Fitting a nanobody to an acidic site on a cupin domain

A protein surface rich in aspartate and glutamate poses a chemical problem: carboxylates hold water tightly, and a binder that covers them must replace the hydrogen bonds they lose. Our target, an (S)-ureidoglycine aminohydrolase cupin domain-containing protein from Hyphomicrobiales, mixes such acids with aromatic and aliphatic side chains. All structures and binding outcomes here are computed predictions, untested by experiment.

The target sequence: MTGIVRIDTSPLDRVADPIDPAKVLAGAPVTGTRPATEDDARGFYTGVWESAPGTWSVDYAEDELCVILVGRLRLTSEAGHAEEFSAGQSFVIPRGFRGTWETIEPVRKIYAILTA

The starting nanobody: QVQLQESGGGLVQPGGSLRLSCAASGLTRLNRVEGWFRQAPGKEREFVAMISSSGVKTDYADSVKGRFTISRDNGKNTVYLQMDSLKPEDTAVYYCAAGYFYFQGGRRQYLYDSWGQGTQVTVSS

Predicted structure:
């Protein structure tokens, strides 16, 4: 018996979750999620996420590891410092980060989120 | 296909209590949320309460905090809304809702995509 959770990294069937229109800065971005781990008690969540092109404002209340499988994105801080990431790259967005997320080419990523 | 069936509505005097039930079928167990909304005549549907599939996360509208309690029995796939200290302004059709959460821009978001037919709650002397 194992407690290991597989993360299914195949393309999502549905990429249609809307972004709050008040946060959208460009395009008509939509996202999708395939959860793998949901642990409300420990505040730990993993899965796969996809995003269509577009730009929106972000304000992180939790830490997030992102492992980019496909596509290209740009994160820009409130101070205007921008970084681009593409397939094969990984990064952590720390809680308290404010700025913008831009999906340049459709993104698929593995995420791990710590809310506690 | 998700199906939701409410029960437990009725007529009650001010200060009384009712317990609503919502039996669910067709739910998955990952990232699910369930909740209650209500709609009085001529008003927009408003959020009342929510509970995560684990039962650990709950939330309430300010107007019902301290009076209403949401709970669940995962063995029966049933969500309950215990309504105490009822007031005339609680009169509405109460809808059970199911959906999911997702993380967007570093914030948890909820989307409710399945709804019951509603059950009437009337608080009247």
């Amino acid at each position: 018996m194992t407690g290991i959770v597989r993360i299914d990294t195949s393309p999502l069937d549905r990429v249609a979750d809307p972004i709050d229109p008040a946060k959208v800065l460009a395009g008509a971005p939509v996202t999708g999620t395939r959860p793998a781990t949901e642990d409300d008690a420990r505040g730990f969540y993993t899965g796969v996420w996809e995003s269509a092109p577009g730009t929106w404002s972000v304000d992180y209340a939790e830490d997030e590891l992102c492992v980019i499988l496909v596509g290209r994105l740009r994160l820009t801080s409130e101070a205007g410092h921008a970084e681009e990431f593409s397939a094969g790259q990984s990064f952590v967005i720390p809680r308290g980060f404010r700025g913008t997320w831009e999906t340049i080419e459709p993104v698929r990523k593995i995420y791990a989120i710590l809310t506690a | 296909q998700v199906q939701l069936q409410e029960s437990g509505g009725g007529l009650v005097q001010p200060g009384g209590s009712l317990r609503l039930s919502c039996a669910a079928s067709g739910l998955t167990r990952l990232n699910r949320v369930e909740g209650w909304f209500r709609q009085a005549p001529g008003k927009e549907r408003e959020f009342v309460a929510m509970i995560s599939s684990s039962g650990v996360k709950t939330d309430y509208a300010d107007s019902v905090k301290g009076r209403f309690t949401i709970s669940r029995d995962n063995g029966k796939n049933t969500v309950y809304l215990q309504m105490d200290s009822l007031k005339p302004e609680d009169t509405a059709v109460y809808y059970c809702a199911a959906g999911y959460f997702y993380f967007q821009g570093g914030r948890r978001q909820y989307l409710y995509d399945s709804w019951g037919q509603g059950t009437q709650v009337t608080v009247s002397s």

Numbering runs sequentially along each chain, without an antibody scheme. Substitutions are always in the binder, and each variant is built on and compared with the best design so far.

What does S54Y + G105D do? S54 in CDR2 hydrogen-bonds to target D40, while G105 in CDR3 pairs backbone to backbone with target D59.

Result: This is a far poorer predicted binder, with no reliable pose. Placing aspartate beside an acid may contribute, as may tyrosine's bulk.

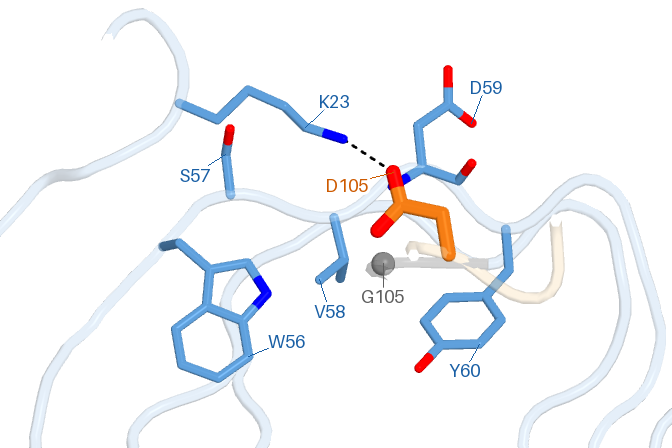
G105D near target K23, W56 and D59, with the old residue gray, the new orange and the target blue. Each close-up shows one of several predicted models, with close polar atoms joined by dashes; some don't hold up in repeat predictions, and the text doesn't count them.

How does N31H + F103L fare? N31 in CDR1 touches target P35 and E38; F103 in CDR3 rests against target Y45, E62, I113 and T115.

Result: The pair makes a much poorer predicted binder. It cannot be placed confidently, so contacts offer no explanation.

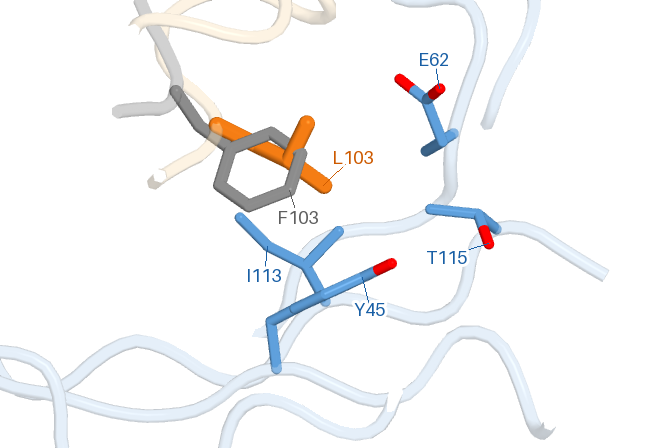
F103L beside target Y45, E62, I113 and T115.

What about G105F + G106V? These CDR3 glycines hydrogen-bond to the backbones of target D59 and A61, respectively.

Result: Again we get a far poorer predicted binder without a dependable pose. Two bulky additions together may distort the turn.

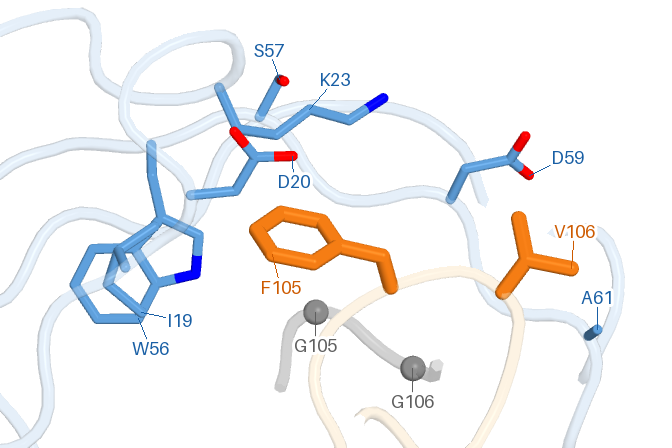
G105F + G106V among target K23, W56, D59 and A61.

What follows from K57I + Y102N? K57 in CDR2 leans on target D40; Y102 in CDR3 lies against target D17 and bonds to the P18 backbone.

Result: The variant is a better predicted binder, and both substitutions carry forward. I57 still touches D40, and N102 hydrogen-bonds to D17. Binder R32 gains a salt bridge to target E38 as N31 loses its contacts. The new partners for these acids may help, though neither substitution is isolated.

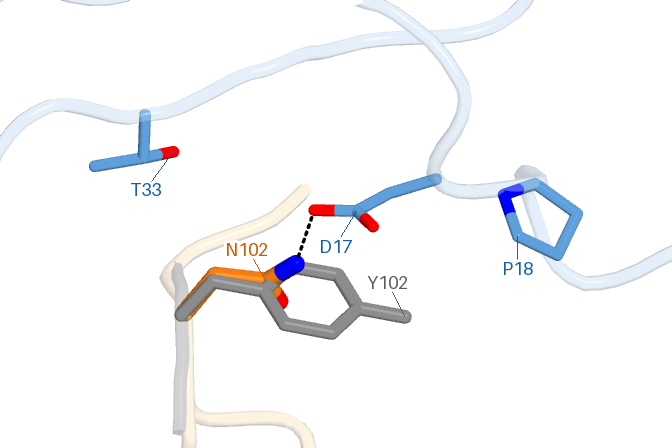
Y102N near target D17, P18 and T33.

Where does F103I + G105D lead? It changes the ring against target Y45 and I113 and the glycine paired with target D59.

Result: It yields a much poorer predicted binder. The pose shifts, with I103 meeting target W49, Y111 and I113, and D105 forming a salt bridge with target K23. These apparently cannot replace the original fit.

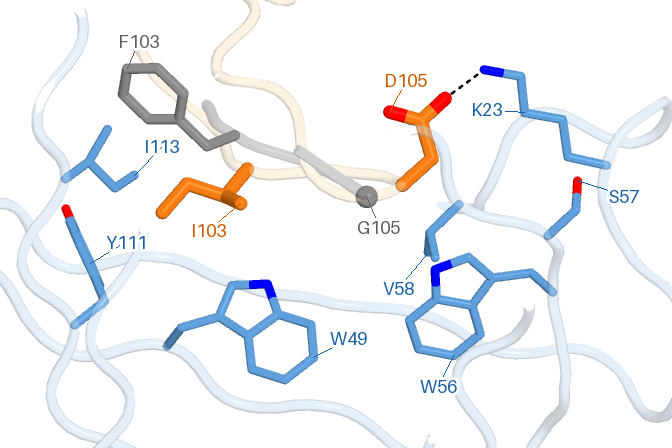
F103I + G105D with target K23, W49, Y111 and I113.

What happens with F103L + Q109Y? F103 lies across the target's Y45 patch, whereas Q109 in CDR3 has no consistent partner.

Result: A far poorer predicted binder emerges. Y109 reaches target D20, while L103 keeps target Y45 and I113 but loses E62 and T115. Leucine probably covers this patch less fully than a ring.

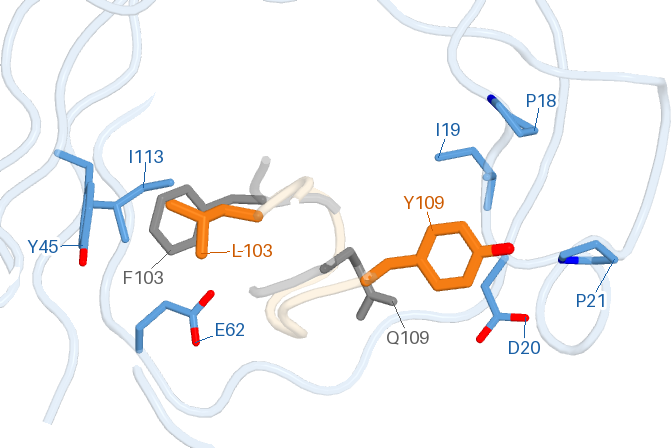
F103L + Q109Y near target D20, Y45 and I113.

How about V56T + G106N? V56 in CDR2 touches target D40, and G106 bonds to the target's A61 backbone.

Result: This too is a much poorer predicted binder. With no trustworthy pose, the cause stays open.

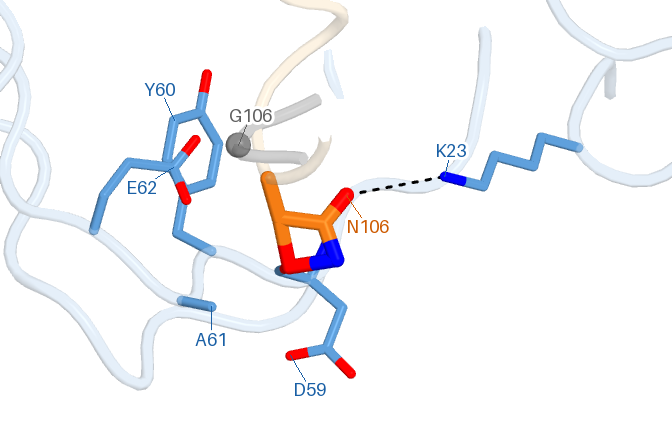
G106N beside target D59, Y60, A61 and E62.

What comes of Y100S + R107K in CDR3? Y100 lies against and hydrogen-bonds to target D17. R107 touches target A61 and holds D59 by a salt bridge and a bond to its backbone.

Result: The design is a poorer predicted binder. S100 makes no lasting contact. K107 keeps the salt bridge but loses the backbone bond and sits near target K23. Both lost contacts and repulsion between the lysines could matter.

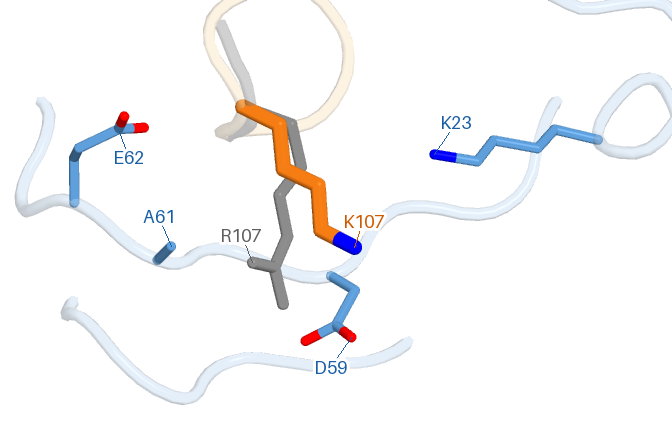
R107K near target K23, D59 and A61.

What does G106P + R107S do to the stretch that bonds to target A61 and D59?

Result: It gives a far poorer predicted binder whose placement is uncertain. Proline restricts the backbone and lacks an amide hydrogen, which may upset the turn.

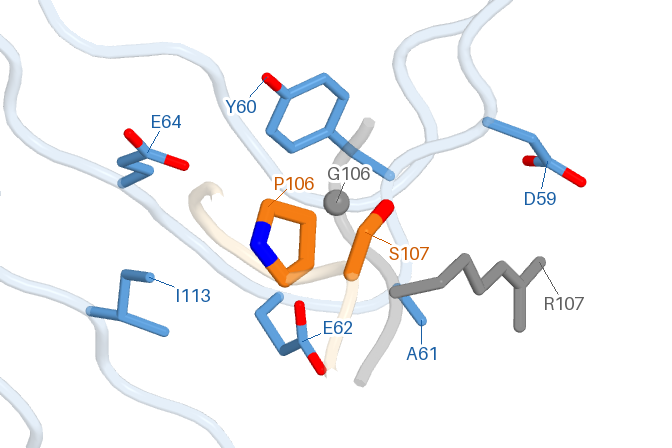
G106P + R107S overlaid on the earlier design's pose, near target D59, A61 and E62.

And S52Q + G106A? S52 in CDR2 hydrogen-bonds to target D40, and G106 to target A61.

Result: The outcome is a much poorer predicted binder. Q52 only grazes D40. A106 meets target Y60 and E62, while binder G105 loses its backbone bond and F103 some packing. Both loops seem less well seated.

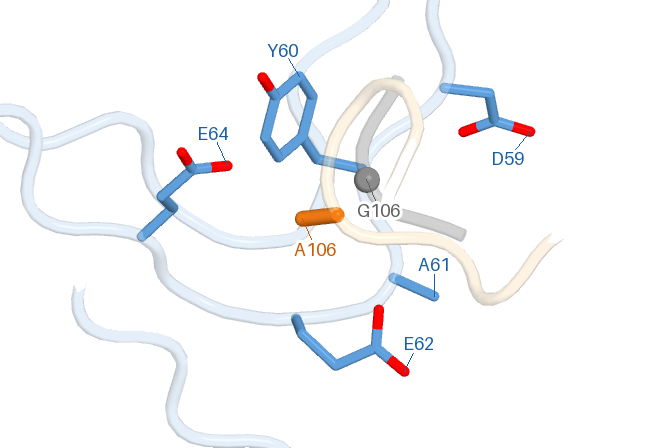
G106A beside target Y60, A61 and E62.

How does N102D + G106S compare? N102 hydrogen-bonds to target D17, while G106 pairs with target A61.

Result: It is a far poorer predicted binder, lacking a convincing pose. Repulsion between D102 and D17 is one plausible cause.

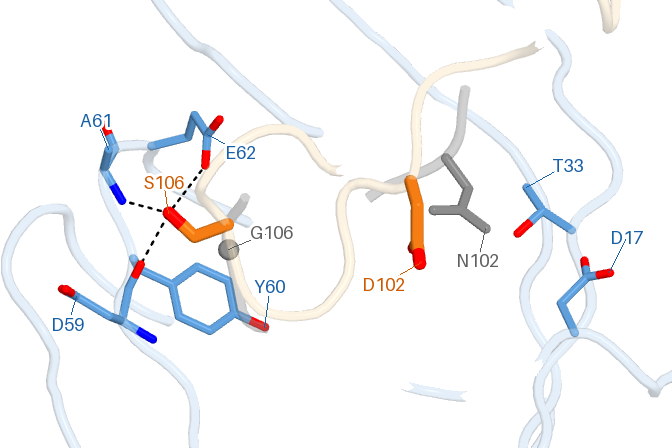
N102D + G106S with target D17, D59 and A61.

What changes with Q104N + R107G? Q104 in CDR3 touches target I19 and hydrogen-bonds to T31; R107 forms the salt bridge to target D59.

Result: Predicted binding is about the same, and the pair is not kept. N104 retains both partners and adds bonds to target W49 and W56, while G107's backbone bonds to target E62. The D59 salt bridge appears replaceable.

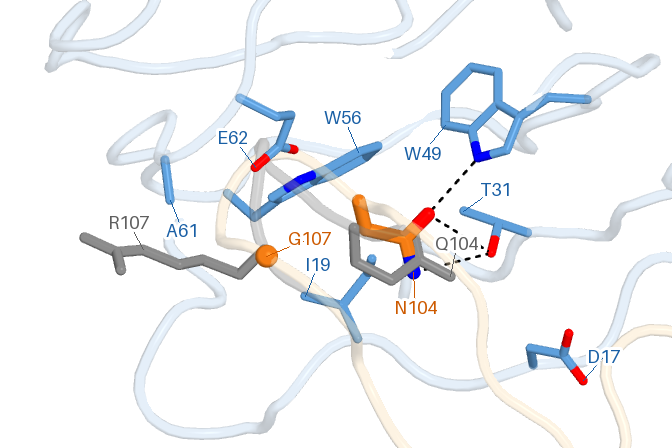
Q104N + R107G among target T31, W49, W56 and E62.

What of R32L + G105T? R32 in CDR1 pairs with the charge of target E38, and G105 with the backbone of target D59.

Result: The variant is a comparable predicted binder and is not carried forward. L32 scarcely reaches E38, but binder N31 regains its bond there. T105 preserves the D59 bond and touches target K23, suggesting that a side chain can fit if the backbone pairing survives.

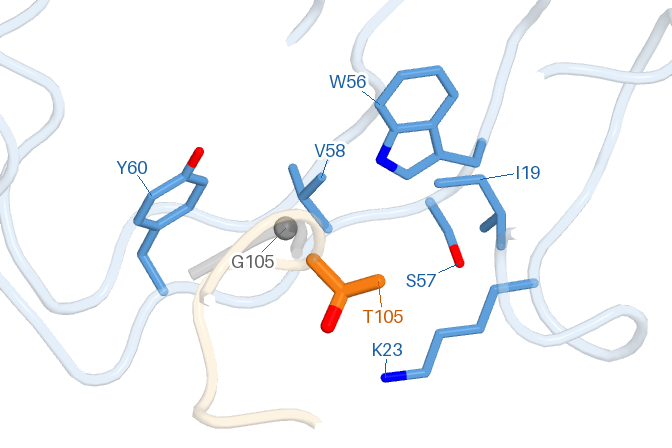
G105T near target K23, W56 and V58.

How does G106Y + R107G turn out? It replaces the glycine bonded to target A61 and the arginine holding target D59.

Result: This is a better predicted binder, and both substitutions stay. Y106 settles against target I19, D20, K23 and W56 and bonds to D20's backbone, while G107 hardly contacts the target. Binder R32 and R108 lose their salt bridges. Since the other variants replacing G106 fare badly, glycine at 107 may supply the flexibility that lets the ring reach this patch, although Y106 is never tested alone.

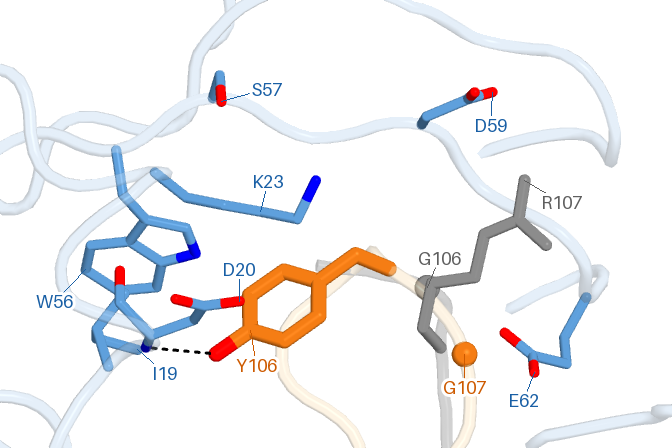
G106Y + R107G with target I19, D20, K23 and W56.

What does S54Q + N102Y bring? S54 hydrogen-bonds to target D40, and N102, here returning to tyrosine, to target D17.

Result: Together they make a better predicted binder and are kept. The longer Q54 bonds to the backbones of target E38 and D40. Y102 recovers its original contacts, and binder Q104 adds bonds to the target's D17 and P18 backbones. This wider backbone bonding may explain the gain.

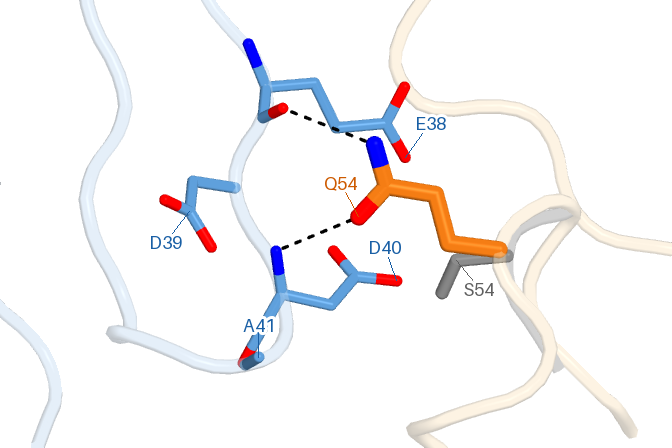
S54Q beside target E38, D39, D40 and A41.

That variant is the best overall and a far better predicted binder than the start, from which it differs by S54Q + K57I + G106Y + R107G.

Its sequence: QVQLQESGGGLVQPGGSLRLSCAASGLTRLNRVEGWFRQAPGKEREFVAMISSQGVITDYADSVKGRFTISRDNGKNTVYLQMDSLKPEDTAVYYCAAGYFYFQGYGRQYLYDSWGQGTQVTVSS

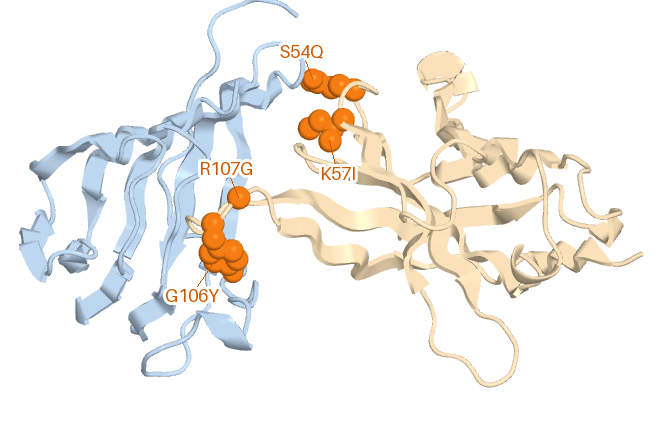
The final complex, with the target pale blue, the binder pale orange and side chains that differ from the start as orange spheres.

The predictions favor an aromatic CDR3: Y100 and Y102 at target D17, F101 and F103 at target Y45, and Y106, with glycine next to it, against target I19 and W56. They also favor hydrogen bonds to the target's backbone, from polar side chains such as Q54 and Q104 and from the main chain at 105, where glycine or threonine fits. Around target D40, the favored arrangement is a small hydroxyl at 52 with aliphatic residues at 56 and 57, while CDR1 rests on target P35.

Because substitutions come in pairs, the cautions are inferences: avoid adding acids beside target D17 or D59, removing the rings at 100 or 103, or replacing G106 without providing flexibility next door.